# Shaping an antibody Fv against a YlxR domain-containing protein

The target is a YlxR domain-containing protein, possibly a single domain of it: MKKRKIPMRKDLLTDTMQPKKELVRIVIDKEKNVSVDPTGKKAGRGAYVSLDPTKIKVAKEKHILDRSLGAKVPDGFYDELYSYVDHQKARKELFGDK

The starting binder is an antibody Fv with heavy and light chains: VH: QVQLQESGPGLVKPSETLSLTCTVSGGSISDGRYSWGWIRQPPGKGLEWIGSILATGYTDYNPSLKSRVTISVDTSKNQFSLKMNSMTAADTAVYYCARVRLPDLDSDDENDTDYIDYWGQGTLVTVSS VL: QSALTQPPSVSGAPGQRVAISCTGSSANDDVLGGVHWYQQLPRTAPKLLIYGSNKRPSGVPDRFSGSQSGTSASLVITGLQPEDEADYFCQSNESFLIPGVFGTGTKVTVL

This is the structural model for those sequences.
């Protein structure tokens, strides 16, 4: 029987604490490369966003990830993140938490 | 250890531009764990956040000051700077530069937010004709 | 301008306990995020005293402690000493785009 508390992370899109498993991890490595981390196992400094494609568009306009990661985040990464989040939201709505 | 030192004129005439520089030593301004801030304190009064900058050039400004403030960074000199236009007597204050520790977003501590871990010594700027 | 409210002054004799409150300004204020505390000795720059509401950086004596509940935070000094006579400021950050909000400041007087 599992007795662990559910890990919580700050969702950068809502500025609220959310279950880690409901969020998408973004990681910056030591070489300043930014990527989506679907498994949560990539080495580096992480940041977390909810499955909200509309707010990702706002995040791109305001460069929210740049502030949070302390690095320049290319516009192309924001576009990649939007596509990933949009797909994951659609998948969750069709299949639930699988 | 990290040290921060403000430099610039102590006297500014009304309507002119304040220009201050902060020199960082004992650490790198390009360290992605930190941003670099300016705060002011009118004599005998409280602290007011002016703004901050990342080494990448990304800036955050106090909305009430944003129209007349520019913060910039020169990573090759390990320095960041403040310019404030249209100075008035109300802008007389001690100006501090600061290192801001960015939160660890891999933490589940909701109280892990931006804080200042090192302050400069401060420089008094008087606005007088 | 939103501010965090602190009492203007508190006082105590050496060895006593003093507490400083830091409170959001209105019913519209969100719950405070992390609250940080700075000590400003006379004629000096502020220095970090407490971060993340209750954590002490290295070199800060354990007679300083912080806590937070709802829209209020508190700094407690136990075993008050003459060198604790200073101004104390709280700070909170509301979001990723809002500059920090400082408290109004509290002067601690050691009798």
């Amino acid at each position: 029987m599992k007795k662990r508390k559910i890990p919580m992370r700050k969702d950068l899109l809502t500025d609220t604490m959310q279950p880690k498993k409901e969020l998408v991890r973004i990681v910056i490595d030591k070489e300043k490369n930014v990527s989506v981390d679907p498994t949560g196992k990539k080495a580096g400094r992480g940041a977390y966003v909810s499955l909200d494609p509309t707010k990702i568009k706002v995040a791109k306009e305001k460069h929210i990830l740049d502030r949070s990661l302390g690095a320049k985040v290319p516009d192309g990464f924001y576009d990649e993140l939007y596509s990933y989040v949009d797909h994951q939201k659609a998948r969750k709505e069709l299949f639930g938490d699988k | 250890q990290v040290q921060l030192q403000e430099s610039g004129p102590g006297l500014v005439k009304p309507s002119e531009t304040l220009s201050l520089t902060c020199t960082v030593s004992g650490g790198s301004i390009s360290d992605g764990r930190y941003s670099w801030g300016w705060i002011r304190q009118p004599p005998g009064k409280g602290l007011e956040w002016i703004g901050s900058i990342l080494a990448t050039g990304y800036t955050d400004y106090n909305p009430s000051l944003k129209s007349r403030v520019t913060i910039s960074v020169d990573t090759s000199k390990n320095q960041f700077s403040l310019k404030m236009n249209s100075m008035t007597a109300a802008d007389t204050a001690v100006y501090y530069c600061a290192r801001v520790r960015l939160p660890d977003l891999d933490s589940d501590d909701e109280n892990d937010t931006d804080y200042i871990d090192y302050w400069g010594q401060g420089t008094l700027v008087t606005v007088s004709s | 301008q939103s501010a965090l409210t602190q009492p203007p002054s508190v006082s105590g004799a050496p060895g006593q306990r003093v507490a400083i409150s830091c409170t959001g300004s209105s019913a519209n204020d969100d719950v405070l995020g992390g609250v940080h505390w700075y000590q400003q000795l006379p004629r000096t720059a502020p220095k970090l005293l407490i971060y993340g509401s209750n954590k002490r950086p290295s070199g800060v004596p354990d007679r300083f402690s912080g806590s937070q509940s709802g829209t209020s935070a508190s700094l407690v000094i136990t075993g008050l000493q003459p060198e604790d006579e200073a101004d104390y400021f709280c700070q909170s950050n509301e979001s990723f785009l809002i500059p920090g909000v400082f408290g109004t400041g509290t002067k601690v007087t050691v009798l």

The site combines a helical stretch of the target around H63, D66 and R67 with strands carrying R9, M17, R25, R45 and Y48. It is rich in basic side chains, interspersed with nonpolar ones. At the start, CDR-H2 lies along the helical stretch and the loop beyond it, while the long, acidic CDR-H3 reaches the strands.

Antibody residues are labelled heavy or light and numbered sequentially along each chain. All structures and outcomes here are model predictions, untested by experiment.

## 1. Heavy G32P and L102F

Heavy G32, in CDR-H1, grazes target R45, L69 and G70, while heavy L102, in CDR-H3, grazes target R67 and G70. They become proline and phenylalanine. This mutant is predicted to bind worse and is dropped.

No reliable bound arrangement emerges. Proline restricts the backbone and phenylalanine needs more room, but either could be responsible.

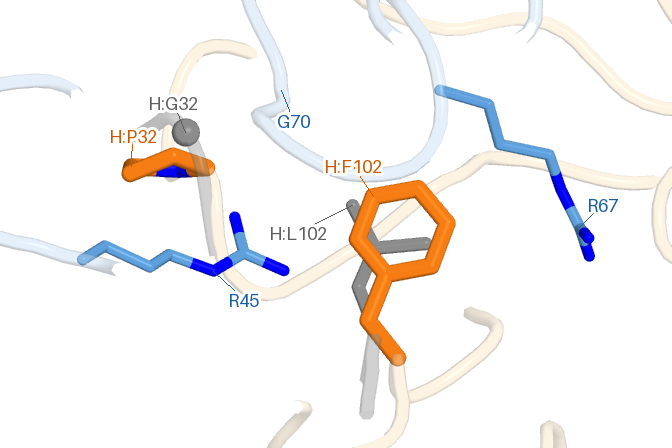
Heavy G32P and L102F near target R45, R67 and G70, with old side chains gray, new ones orange and target residues blue. In every panel, a dashed line is a polar contact in that particular model; the text goes by what most predictions agree on, which may be fewer bonds.

## 2. Heavy L105Y and light L97D

Heavy L105, in CDR-H3, rests against target L12, A47 and S68; light L97, in CDR-L3, has no lasting contact. With tyrosine and aspartate in their places, the binder gains predicted affinity, and both replacements are carried forward.

The tyrosine keeps the leucine's partners and adds target K10, while light D97 stays uninvolved. A ring that covers the nonpolar patch and reaches the lysine is a plausible explanation, although the two replacements are not tested separately.

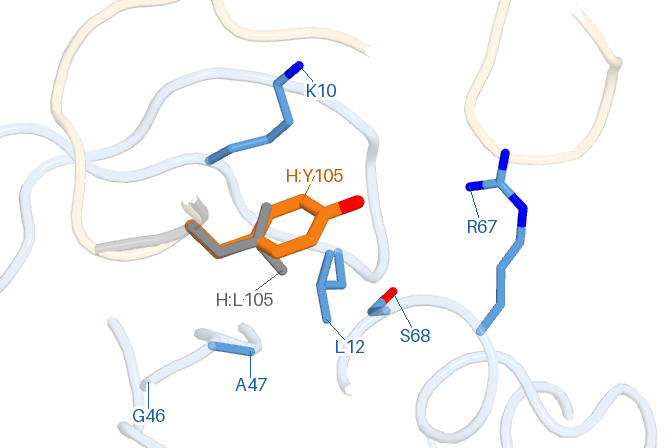
Heavy L105Y with target K10, L12, A47 and S68.

## 3. Heavy E110P

Heavy E110, in CDR-H3, lies against target M17. Once it becomes proline, the modelled interaction is strengthened, and the replacement is kept.

Proline retains the methionine contact, and light F96 now meets target R67. A nonpolar ring probably suits methionine better than a charged side chain does, and it may also steady the long loop.

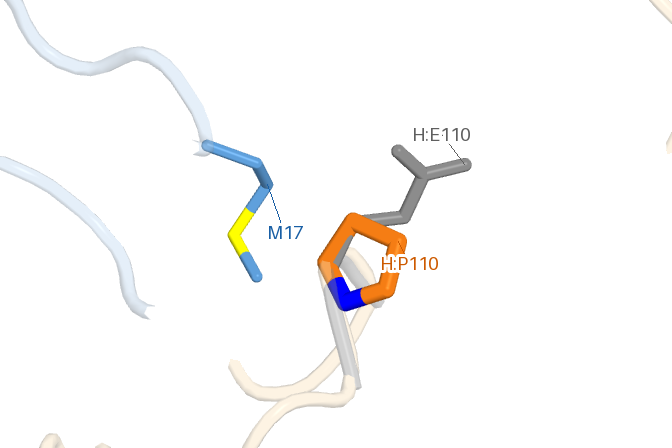
Heavy E110P beside target M17.

## 4. Heavy R33F

Heavy R33, in CDR-H1, only brushes target R45. When phenylalanine is modelled here, the complex is stabilized, and this becomes the best design so far.

The ring settles against R45, likely exchanging repulsion between arginines for favorable aromatic contact. Elsewhere, heavy L54 shifts from target G70 to D66, and heavy Y105 gains a hydrogen bond to target R67. Heavy Y58 loses its bond to the target K62 backbone, and light F96 leaves target I64.

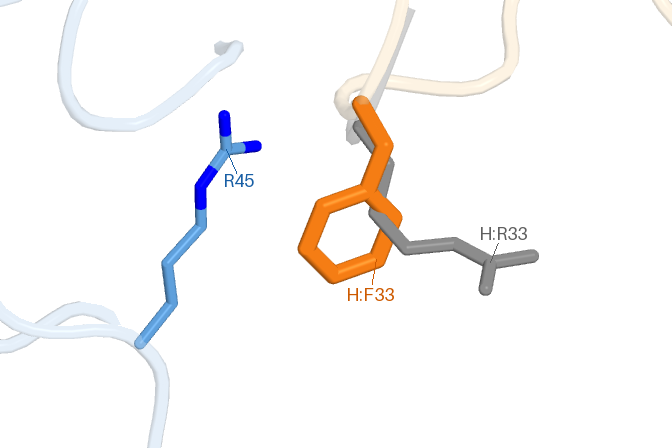
Heavy R33F beside target R45.

## 5. Heavy S107D

Heavy S107, in CDR-H3, skims target M8, R9 and M17. Compared with the best design so far, the aspartate mutant shows a loss of predicted affinity.

The new acid only skims M8 and R9, forming no salt bridge. Heavy L54 slips back to target G70, and heavy Y105 loses its bond to target R67. Placed between heavy D106 and D108, another acid may simply crowd the loop with negative charge.

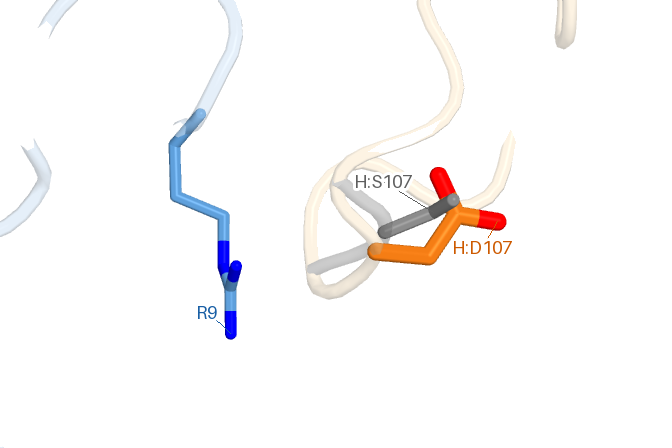
Heavy S107D near target R9.

## 6. Heavy Y58D and D109M

Heavy Y58, in CDR-H2, lies across target H63, D66 and R67, whereas heavy D109 is at the fringe of target M17. They become aspartate and methionine. The mutant is expected to bind worse and is discarded.

Heavy D58 hydrogen-bonds to H63 but gives up the ring's broad contact and sits near the like charge of D66. Heavy M109 remains peripheral, so position 58 is the likelier, though unproven, cause.

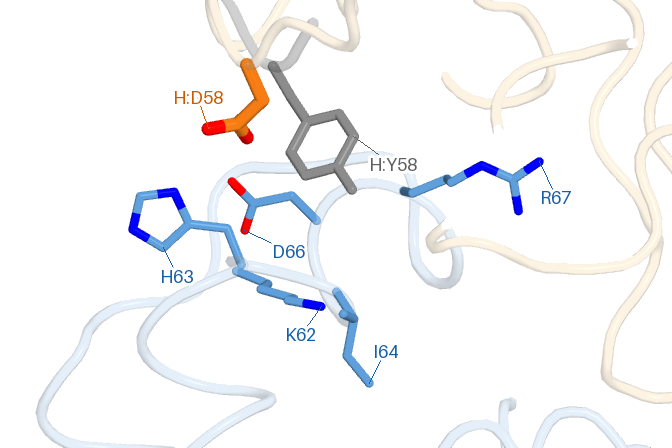
Heavy Y58D with target H63, D66 and R67.

## 7. Heavy G32Y

In the best design so far, heavy G32 makes a backbone hydrogen bond to target R45. With tyrosine here, the binder loses predicted affinity.

The bond survives, and the ring contacts target K32, R45 and G70. However, heavy F33 loses its hold on R45, heavy L54 leaves target D66, and heavy Y105 no longer bonds to target R67. The added bulk seems to win contacts at the expense of better ones.

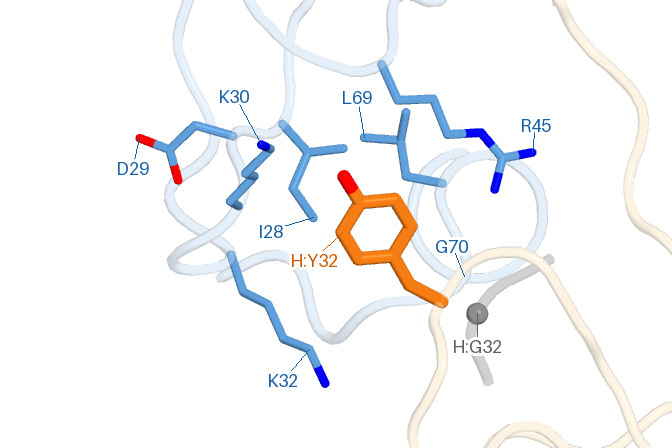
Heavy G32Y with target K32, R45 and G70.

## 8. Heavy L54F and D106N

Heavy L54, in CDR-H2, rests on target D66 and R67. Heavy D106, in CDR-H3, forms a salt bridge with target R25 and hydrogen bonds with Y48 and the backbones of R9 and G46. Once they become phenylalanine and asparagine, the computed interaction is severely undermined.

Asparagine keeps the R9 and Y48 bonds, but loses G46 and reduces the salt bridge to a hydrogen bond. Heavy F54 lies against target G70 instead, and neighboring CDR-H2 contacts shift. Losing the charge pair is probably costly, though the larger ring may share the blame.

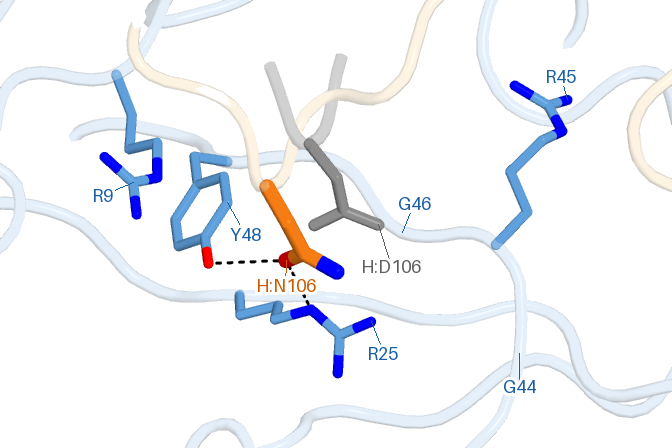
Heavy D106N with target R9, R25, G46 and Y48.

## 9. Heavy G32D and P103H

Heavy G32, bonded through its backbone to target R45, becomes aspartate; heavy P103, which grazes target R67, becomes histidine. In the model, the complex is destabilized.

The aspartate keeps the backbone bond and forms a salt bridge with target K32, while the histidine meets target K10. Yet heavy F33 again parts from R45, and heavy L54 from target D66. As with tyrosine at position 32, the new contacts apparently fail to repay the disturbance.

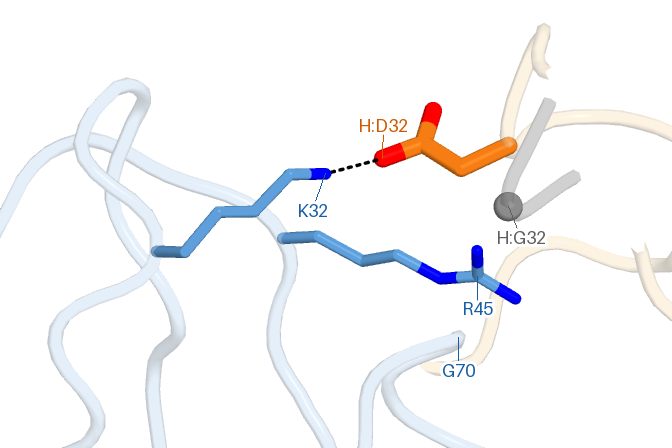
Heavy G32D with target K32, R45 and G70.

## 10. Heavy Y105L and light D97G

Heavy Y105 covers target K10, L12, A47 and S68 and hydrogen-bonds to R67; light D97 has no stable partner. They become leucine and glycine. Relative to the best design so far, this binder shows a large loss of predicted affinity.

Its position on the target is uncertain. The result fits an important role for the tyrosine, but glycine could also loosen CDR-L3.

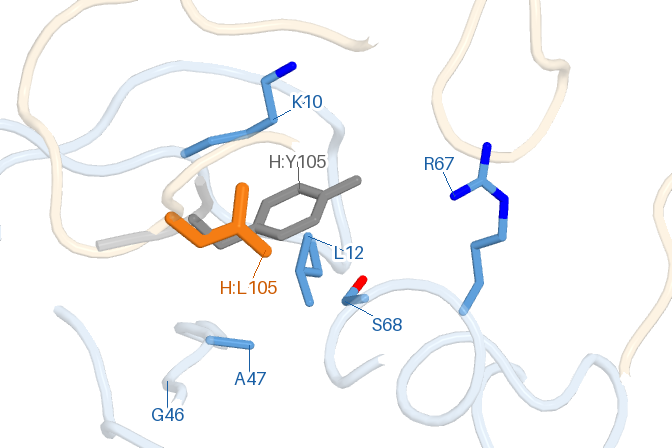
Heavy Y105L with target K10, L12, A47, R67 and S68.

## 11. Heavy F33Q and D112Y

Heavy F33 leans on target R45, and heavy D112 just reaches target K10. They become glutamine and tyrosine. This mutant is predicted to bind worse and is set aside.

Glutamine makes only glancing contact with R45, and the tyrosine finds no steady partner. The target D66 and R67 contacts that arrived with heavy F33 disappear. This supports the value of a ring at position 33, without isolating it.

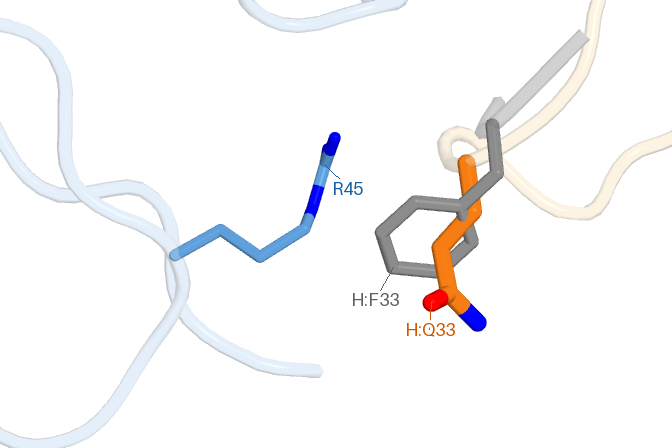
Heavy F33Q beside target R45.

## 12. Heavy P110D and light F96D

Heavy P110 sits against target M17, while light F96 currently has no persistent contact. With aspartate at both positions, the binder loses much of its predicted affinity.

Heavy D110 still touches M17, and light D96 engages nothing. An acid at position 110 again looks less suitable than proline, but the local contacts do not explain so large a loss.

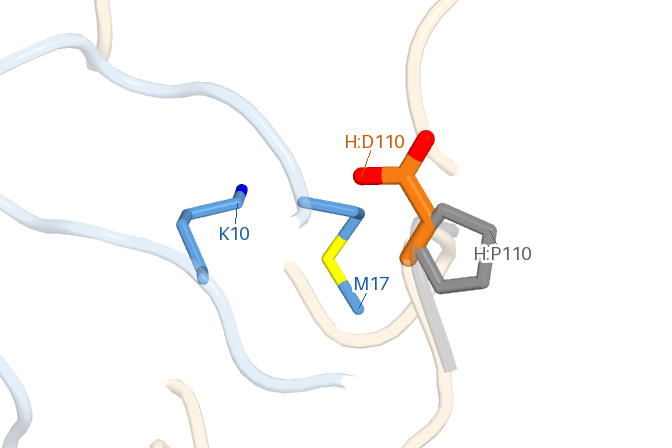
Heavy P110D with target K10 and M17.

## 13. Heavy L102W and light F96Y

Heavy L102 now rests against target R67, and light F96 lacks a regular partner. Once they become tryptophan and tyrosine, the predicted interaction is greatly weakened.

The model cannot place this binder with confidence. Both mutants with an aromatic residue at heavy 102 behave this way, suggesting limited room, although each carries a second replacement.

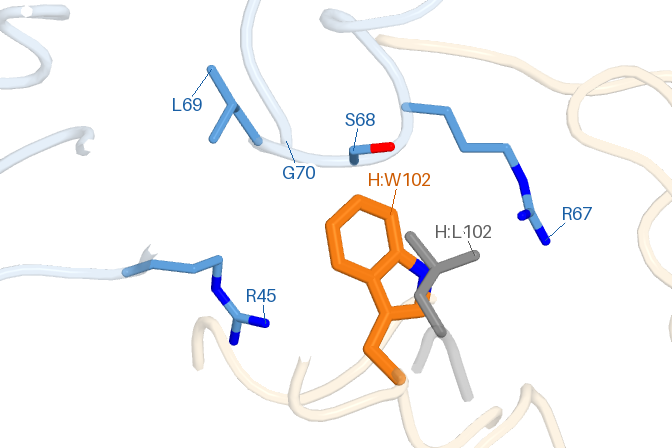
Heavy L102W near target R45, R67 and G70.

## 14. Heavy G32Q and D112L

Heavy G32, with its backbone bond to target R45, becomes glutamine; heavy D112, at the edge of target K10, becomes leucine. The modelled complex is destabilized.

Glutamine loses the bond and merely brushes nearby residues, while leucine makes no lasting contact. Every mutant that replaces this glycine fares worse, suggesting that its small size or backbone freedom matters.

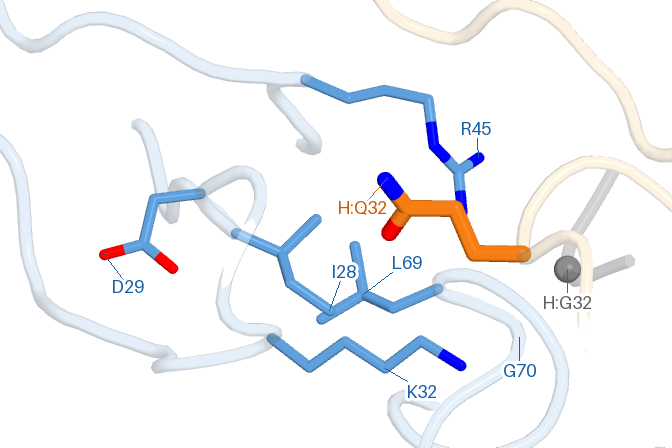
Heavy G32Q with target I28, D29, K32, R45, L69 and G70.

## 15. Heavy D60L and light N93Y

Heavy D60, in CDR-H2, starts out in a salt bridge with target R67 but by now only grazes it. Light N93, in CDR-L3, has no steady contact. They become leucine and tyrosine. Against the best design so far, this binder shows a gain in predicted affinity, and both replacements are retained.

Light Y93 lies against target D15 and hydrogen-bonds to it, and the light F96 backbone bonds to D15 too. Heavy L60 remains marginal, and heavy Y58 leaves R67. The light chain's new foothold probably explains the gain, though heavy L60 may contribute.

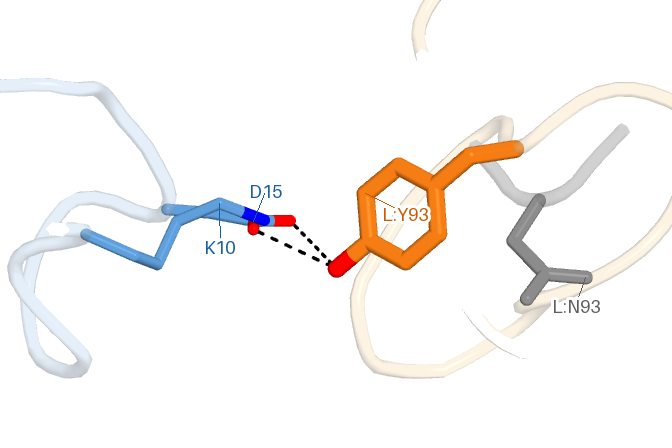
Light N93Y with target K10 and D15.

## 16. Light P99R

Light P99, in CDR-L3, is in faint contact with target R67. The arginine mutant brings no clear gain or loss in predicted binding, so proline stays.

The arginine finds no stable partner. Target R67 gains a salt bridge with light D97 and contact with heavy Y58, but loses its bridge with heavy D114 and contact with heavy L102. These exchanges may roughly cancel.

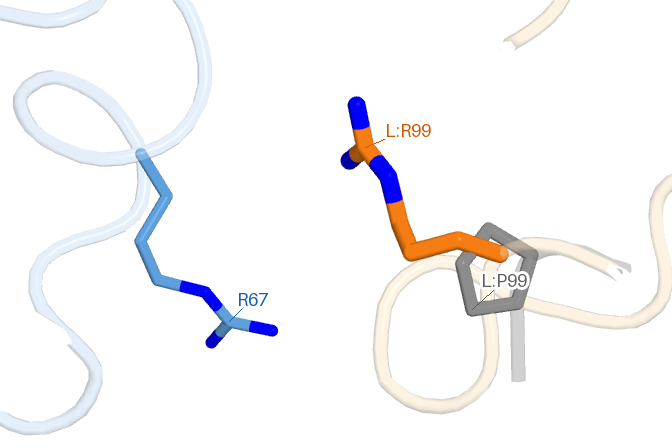
Light P99R near target R67.

## The resulting design

The best design overall is mutant 15: VH: QVQLQESGPGLVKPSETLSLTCTVSGGSISDGFYSWGWIRQPPGKGLEWIGSILATGYTLYNPSLKSRVTISVDTSKNQFSLKMNSMTAADTAVYYCARVRLPDYDSDDPNDTDYIDYWGQGTLVTVSS VL: QSALTQPPSVSGAPGQRVAISCTGSSANDDVLGGVHWYQQLPRTAPKLLIYGSNKRPSGVPDRFSGSQSGTSASLVITGLQPEDEADYFCQSYESFDIPGVFGTGTKVTVL

It carries heavy R33F, D60L, L105Y and E110P with light N93Y and L97D. It is predicted to bind far better than the starting antibody, and its interface is modelled with confidence.

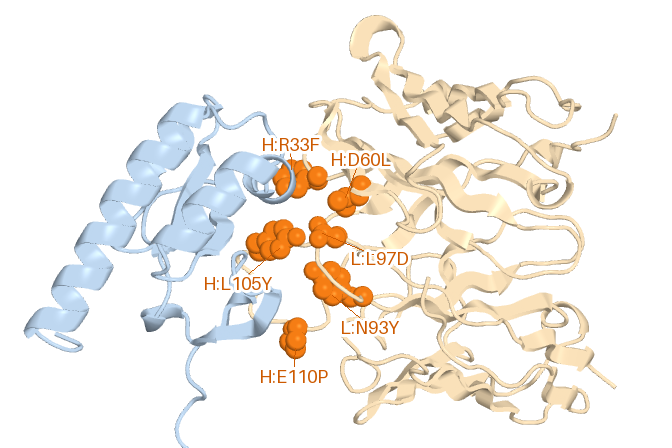
The whole final complex, with the target pale blue, the binder pale orange and side chains that differ from the start as orange spheres.

## What this target asks of a binder

The predictions favor acids with well-placed partners: heavy D106 among target R9, R25, G46 and Y48, and heavy D114 opposite target R67. They favor aromatic rings at heavy 33 against target R45, heavy 58 against H63, heavy 105 over K10, L12, A47 and S68, and light 93 at D15. Light F96 adds contact with target I64 and R67.

Compact residues appear to suit the other key positions: glycine at heavy 32, proline at heavy 110 against target M17, and leucines at heavy 54 and 102 beside target R67. Many of these preferences rest on paired replacements and are correspondingly tentative.

The predictions argue against bulk at heavy 32, 54 and 102, against neutralizing heavy D106, and against facing a target arginine or aspartate with a like charge. Although the site is basic, they give no support to adding acids indiscriminately: a new contact seems to help only when it outweighs those it displaces.